# Designing a nanobody against sugar 3,4-ketoisomerase QdtA

The target is the sugar 3,4-ketoisomerase QdtA cupin domain-containing protein from an unclassified Nonlabens.

Target sequence: MIKPRLINGGIARDHRGSITFNNDLDLTAVKRMYCVHNENTDLRRGWQGHRIEQRWFTAIQGSFKVDLVHLDSFDVKMDYHSSFVLTGDISQTLWIPAGYVSCIKANTLENKLLIFADYKMGEIEDEYRFDLGHFNLF

Starting nanobody, numbered sequentially along the chain: EVKLVESGGGLVQPGGSLRLSCAASGSDVRLHYMGWYRQTPGKQRDLVADISSKGHALYGDSVKGRFTISRDNTKNTVYLQMNSLKPEDTAVYYCYGISKDRTRYWGQGTQVTVSS

Folding the sequences together gives this model.
Amino acid sequence: MIKPRLINGGIARDHRGSITFNNDLDLTAVKRMYCVHNENTDLRRGWQGHRIEQRWFTAIQGSFKVDLVHLDSFDVKMDYHSSFVLTGDISQTLWIPAGYVSCIKANTLENKLLIFADYKMGEIEDEYRFDLGHFNLF
Amino acid sequence: EVKLVESGGGLVQPGGSLRLSCAASGSDVRLHYMGWYRQTPGKQRDLVADISSKGHALYGDSVKGRFTISRDNTKNTVYLQMNSLKPEDTAVYYCYGISKDRTRYWGQGTQVTVSS
């Protein structure tokens, strides 16, 4: 089972401000980008994910909690759930392999989550959606 | 090339049962996932269920507890037992498969109609 991981970058600072960068993030596969904003900290977006498509999540403003469930591992009740906190204060991108569904919750009222994906909108039919209670985690 | 052939659709009264089958043929390719989507007119396809080659089943919220998916790897066939059918289950049911190389295959669809 391929597990999600954090890809770490850096911040360069001088008198003009800062540059947040991530030189270990490989963008070769990316074909689509979008940005999520949650109106409040109670809202959860999920469960949504893919068996073929992979995604990259970067908080560019505020903070998010991201819960991930691996669809095949859920049935065996074995190491199927991962949880990550992403913040715009550091350079980190969460890589989400194929086979995961995600649930996104903002920790701050000001929030933006930048998302990359490796398929164009409508290129494949690969959407897996479930009610928030489906996996008995919330 | 893999071909998927559905069977078992038809007309049934509310509360009734149907069993769908879908056989993959024409290939040595073992599908990692086999399953069913359904479509009502004017809507996107909704996940009904799928099952991995190791038997890990996944159900859509609207069918959980009423439908059972199973798979016979020696016949490359997936089955969907549909119990306690409701008018809302009326749709074209499409078999699908996903190969190891991420290729997706679709069947032609079979109509299920639940009405009095």

All structures and effects on binding described here are computed rather than measured.

## Design 1

Problem: What do D50->R and A57->D, both in the nanobody's CDR2, do together?

Solution: Predicted affinity is far lower, and the complex cannot be modelled with confidence. Binder D50 forms a salt bridge with target R51 and a hydrogen bond with target Y128, while binder A57 only grazes target D75. An arginine facing R51 probably brings repulsion, though the two replacements are not separated. The starting nanobody remains the incumbent.

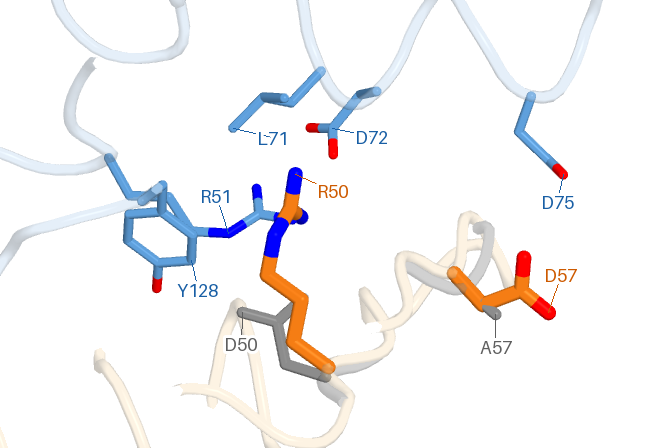
D50->R and A57->D are laid onto the earlier pose near target R51, D75 and Y128, with old side chains gray, new ones orange and target residues blue. In every panel, a dashed line is a polar contact in that particular model; only those that persist from model to model count as bonds in the text.

## Design 2

Problem: How does Y33->I in CDR1 fare?

Solution: It is predicted to be strongly deleterious. Binder Y33 lies against target R51 and D72 and hydrogen-bonds to both. Isoleucine has neither the ring nor the hydroxyl, which may be why no reliable pose emerges.

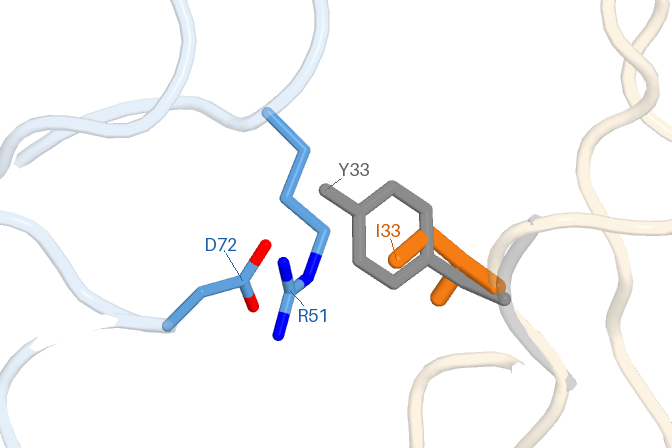
Y33->I is superposed on the earlier pose beside target R51 and D72.

## Design 3

Problem: What follows from G55->N in CDR2?

Solution: Predicted affinity is higher, and this design becomes the incumbent. Like glycine, the asparagine only skims target D75. Neighbouring binder H56 shifts its contact from target D75 to D72, so the loop may settle differently, but the contacts do not clearly explain the gain.

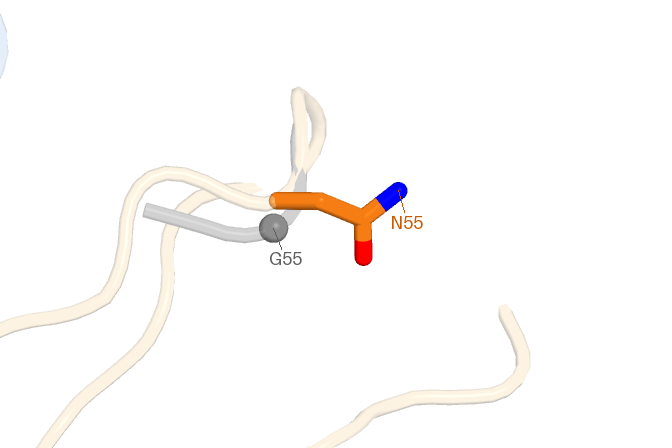
G55->N is shown with no target residue close enough to draw.

## Design 4

Problem: What is the effect of D50->P in CDR2?

Solution: Predicted affinity falls far below the incumbent's, with no trustworthy pose. Proline cannot reproduce the aspartate's salt bridge to target R51 or its hydrogen bond to target Y128, and may also distort the backbone. Both replacements tried here remove the carboxylate, suggesting that it matters.

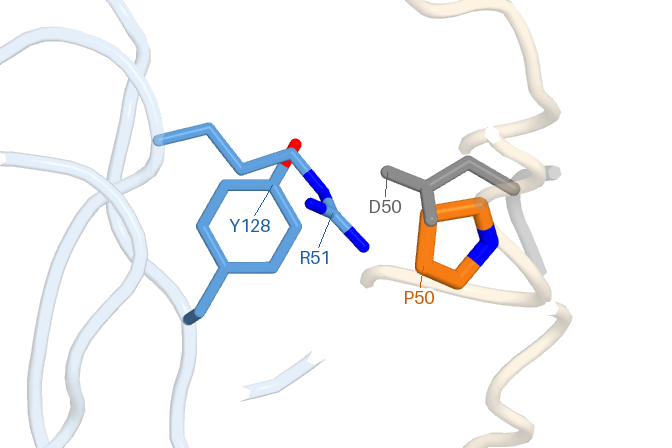
D50->P is overlaid on the earlier pose with target R51 and Y128.

## Design 5

Problem: How do S52->T and N55->G in CDR2 compare with the incumbent?

Solution: The pair is predicted to be strongly deleterious and leaves the binding mode uncertain. Binder S52 and N55 only brush target D72 and D75, respectively. Restoring glycine makes this the starting nanobody plus T52, which points to threonine as the main cause. Its extra methyl group may crowd the loop.

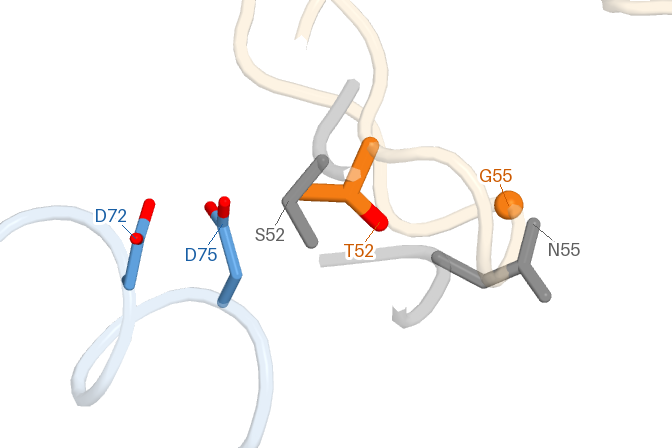
S52->T and N55->G appear with target D72 and D75.

## Design 6

Problem: What does S52->N do at that same CDR2 position?

Solution: Predicted affinity is far lower, again without a dependable pose. Serine's faint contact with target D72 does not explain so large a loss. Asparagine and threonine are both bigger than serine, so limited room is a plausible reason.

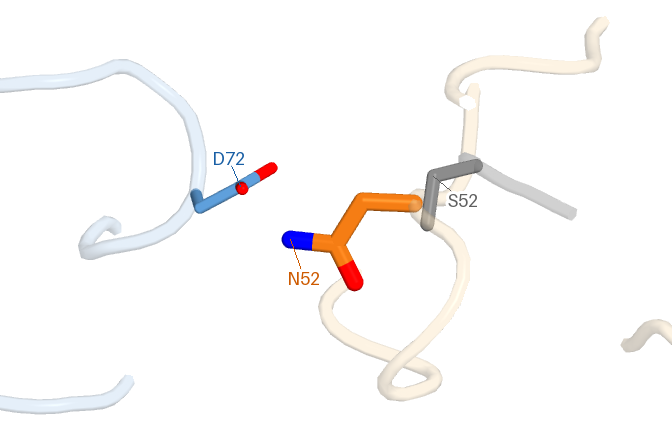
S52->N is shown beside target D72.

## Design 7

Problem: What happens with I98->L and R102->G in CDR3?

Solution: Together they are predicted to be highly deleterious, and no convincing complex results. In the incumbent, binder I98 rests against target R51 and I52, while binder R102 contacts target I52 and forms a salt bridge with target D118. Leucine changes the packing shape and glycine removes a side chain entirely. Either or both could be responsible.

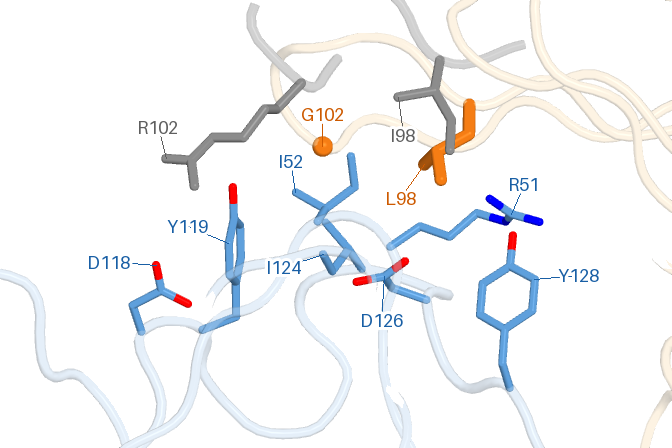
I98->L and R102->G are shown among target residues including R51, I52 and D118.

## Design 8

Problem: How does H56->K in CDR2 fare alongside R104->Y in CDR3?

Solution: The combination is predicted to be beneficial, and both replacements join N55 in the incumbent. Binder K56 lies against target D72, as histidine does. At binder position 104, arginine's salt bridge to target D126 and hydrogen bond to the target E125 backbone disappear. Tyrosine instead packs against target I52 and D126, hydrogen-bonds to D126 and keeps a hydrogen bond to target Y128.

Elsewhere, binder D50 loses its bond to target Y128, and binder I98 its contact with target I52. Tyrosine's mix of packing and polar contacts may outweigh these losses, but this design alone cannot assign the credit.

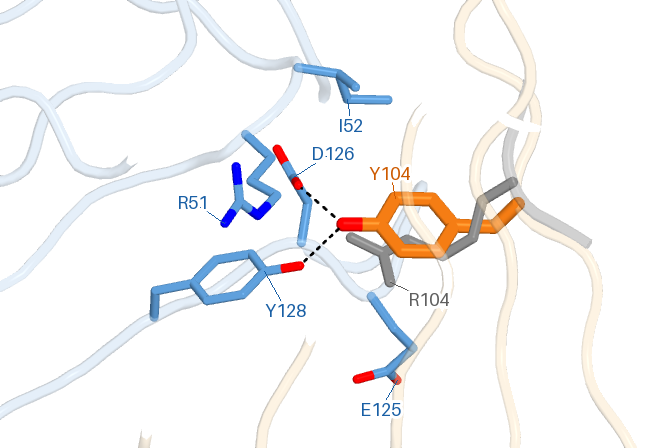
R104->Y is shown with target R51, I52, E125, D126 and Y128.

## Design 9

Problem: What comes of K56->S in CDR2 with Y104->R in CDR3?

Solution: Predicted affinity is much lower than the incumbent's. Binder S56 still contacts target D72 and adds a hydrogen bond to its backbone. Binder R104 regains its bonds to target E125 and D126 but lacks tyrosine's contacts with target I52 and Y128. Binder D50 and I98 recover their lost contacts without rescuing the design. Losing tyrosine is a plausible cause, though serine may contribute.

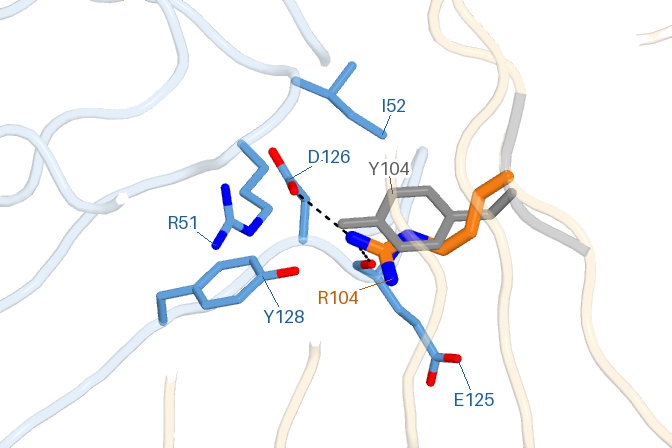
Y104->R is shown with target R51, I52, E125, D126 and Y128.

## Design 10

Problem: What is the effect of Y59->F in CDR2?

Solution: It is predicted to be neutral, so the incumbent keeps Y59. Either ring makes only glancing contact with target F130 and H134, suggesting that the hydroxyl adds little at this interface.

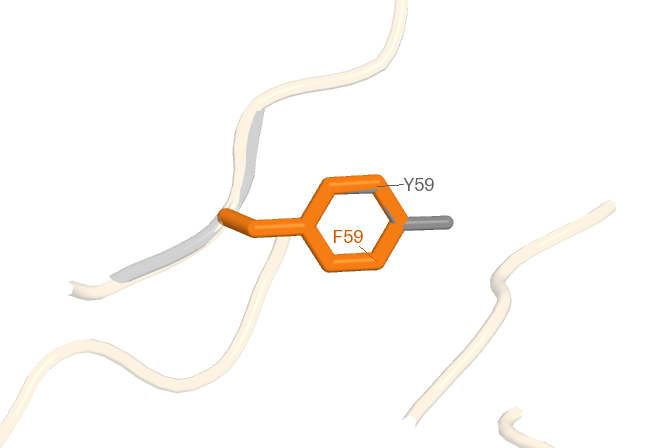
Y59->F appears with no target residue near enough to draw.

## Design 11

Problem: How does Y104->M in CDR3 fare?

Solution: Predicted affinity is lower, and tyrosine stays. Methionine packs against target I52 and E125 but loses the hydrogen bonds to target D126 and Y128. Contacts gained by binder D50, K56 and I98 do not compensate. This single replacement suggests that hydrophobic packing supplies only part of tyrosine's contribution.

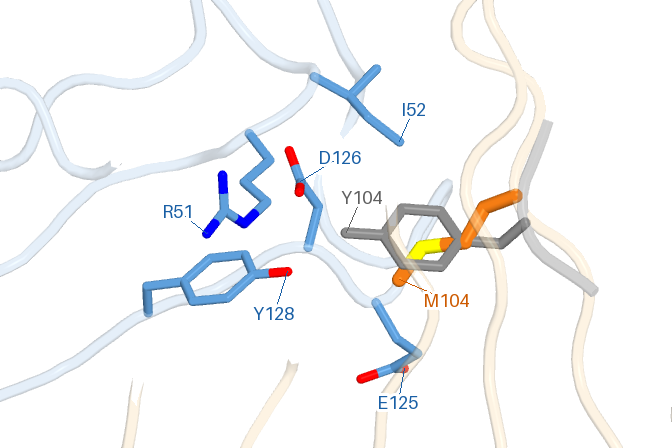
Y104->M is shown with target R51, I52, E125, D126 and Y128.

## Design 12

Problem: What follows from A57->N in CDR2?

Solution: Predicted affinity is about the same, and the incumbent stands. Binder position 57 hydrogen-bonds to target D75 through its own backbone, which alanine and asparagine both provide. Binder R45 loses its packing against target E125 at no evident cost.

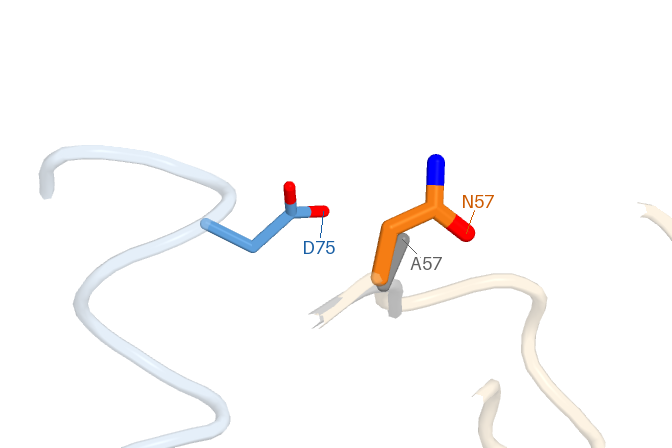
A57->N is shown beside target D75.

## Design 13

Problem: What does K56->I in CDR2 do?

Solution: This replacement is predicted to be neutral and is not carried forward. Isoleucine rests against target D72 as lysine does, and binder D50 regains its hydrogen bond to target Y128. A positive charge therefore seems dispensable at position 56, despite the acidic partner.

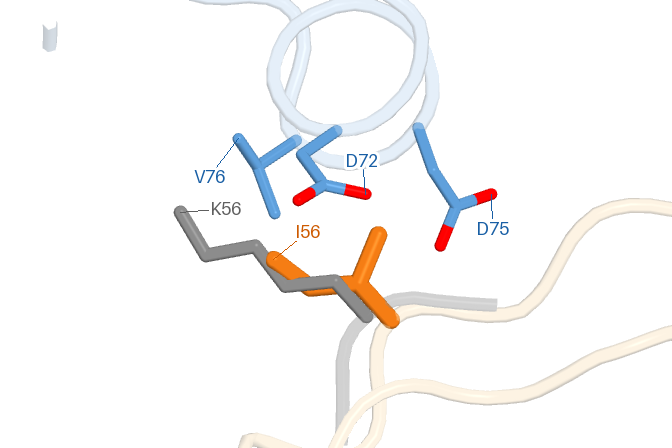
K56->I appears with target D72, D75 and V76.

## Design 14

Problem: What happens with A57->K in CDR2?

Solution: Predicted affinity is higher, making this the new incumbent. The hydrogen bond from the binder's backbone to target D75 persists, and no new contact explains the gain. Longer-range attraction between lysine and the acidic D75 is possible. That would fit the neutral result with asparagine and the loss in the design containing aspartate, although that design also replaces D50.

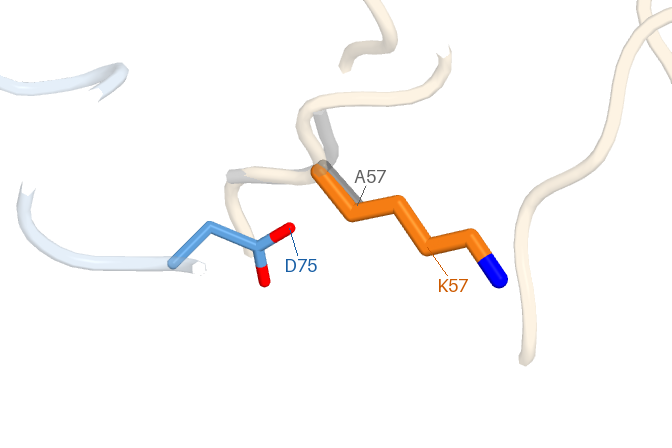
A57->K is shown beside target D75.

## Design 15

Problem: How does L58->V in CDR2 compare with the incumbent?

Solution: It is predicted to be strongly deleterious, and the nanobody can no longer be placed reliably. Binder L58 sits against a hydrophobic patch formed by target L71, Y128 and F130. Valine is shorter and branches nearer the backbone, so it probably cannot fill that space. The incumbent keeps leucine.

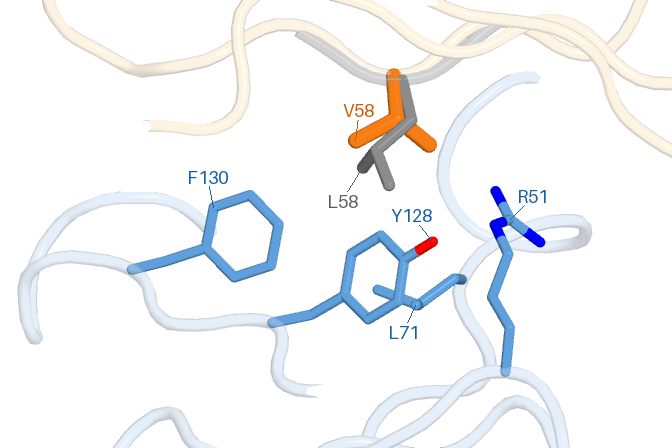
L58->V is laid onto the earlier pose with target R51, L71, Y128 and F130.

## What this target wants from a binder

The best design overall is design 14, carrying G55->N, H56->K, A57->K and R104->Y. Its interface is modelled with confidence, and its predicted affinity is far higher than the starting nanobody's.

Final sequence: EVKLVESGGGLVQPGGSLRLSCAASGSDVRLHYMGWYRQTPGKQRDLVADISSKNKKLYGDSVKGRFTISRDNTKNTVYLQMNSLKPEDTAVYYCYGISKDRTYYWGQGTQVTVSS

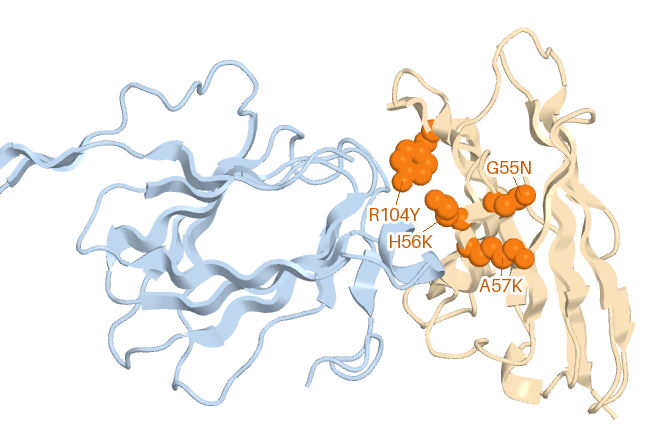
The whole final complex is shown with the target pale blue, the binder pale orange and side chains that differ from the start as orange spheres.

The predictions favor a binder that meets target R51 with an acid at position 50 and a tyrosine at 33, which also reaches target D72. They favor leucine at 58 against target L71, Y128 and F130, and tyrosine at 104 to combine packing on target I52 with hydrogen bonds to target D126 and Y128. Binder I98 and R102 appear worth keeping, though they are tested only together. Binder Y37, R45, L47, D61 and Y96 contact the target between E125 and H134, but their importance is untested.

Near target D72 and D75, the predictions favor a small serine at binder position 52, asparagine at 55 and lysine at 57. Position 56 accepts lysine or isoleucine, and 59 accepts tyrosine or phenylalanine. They disfavor enlarging S52, shortening L58, removing the acid at 50, or exchanging the tyrosines at 33 and 104 for purely hydrophobic side chains.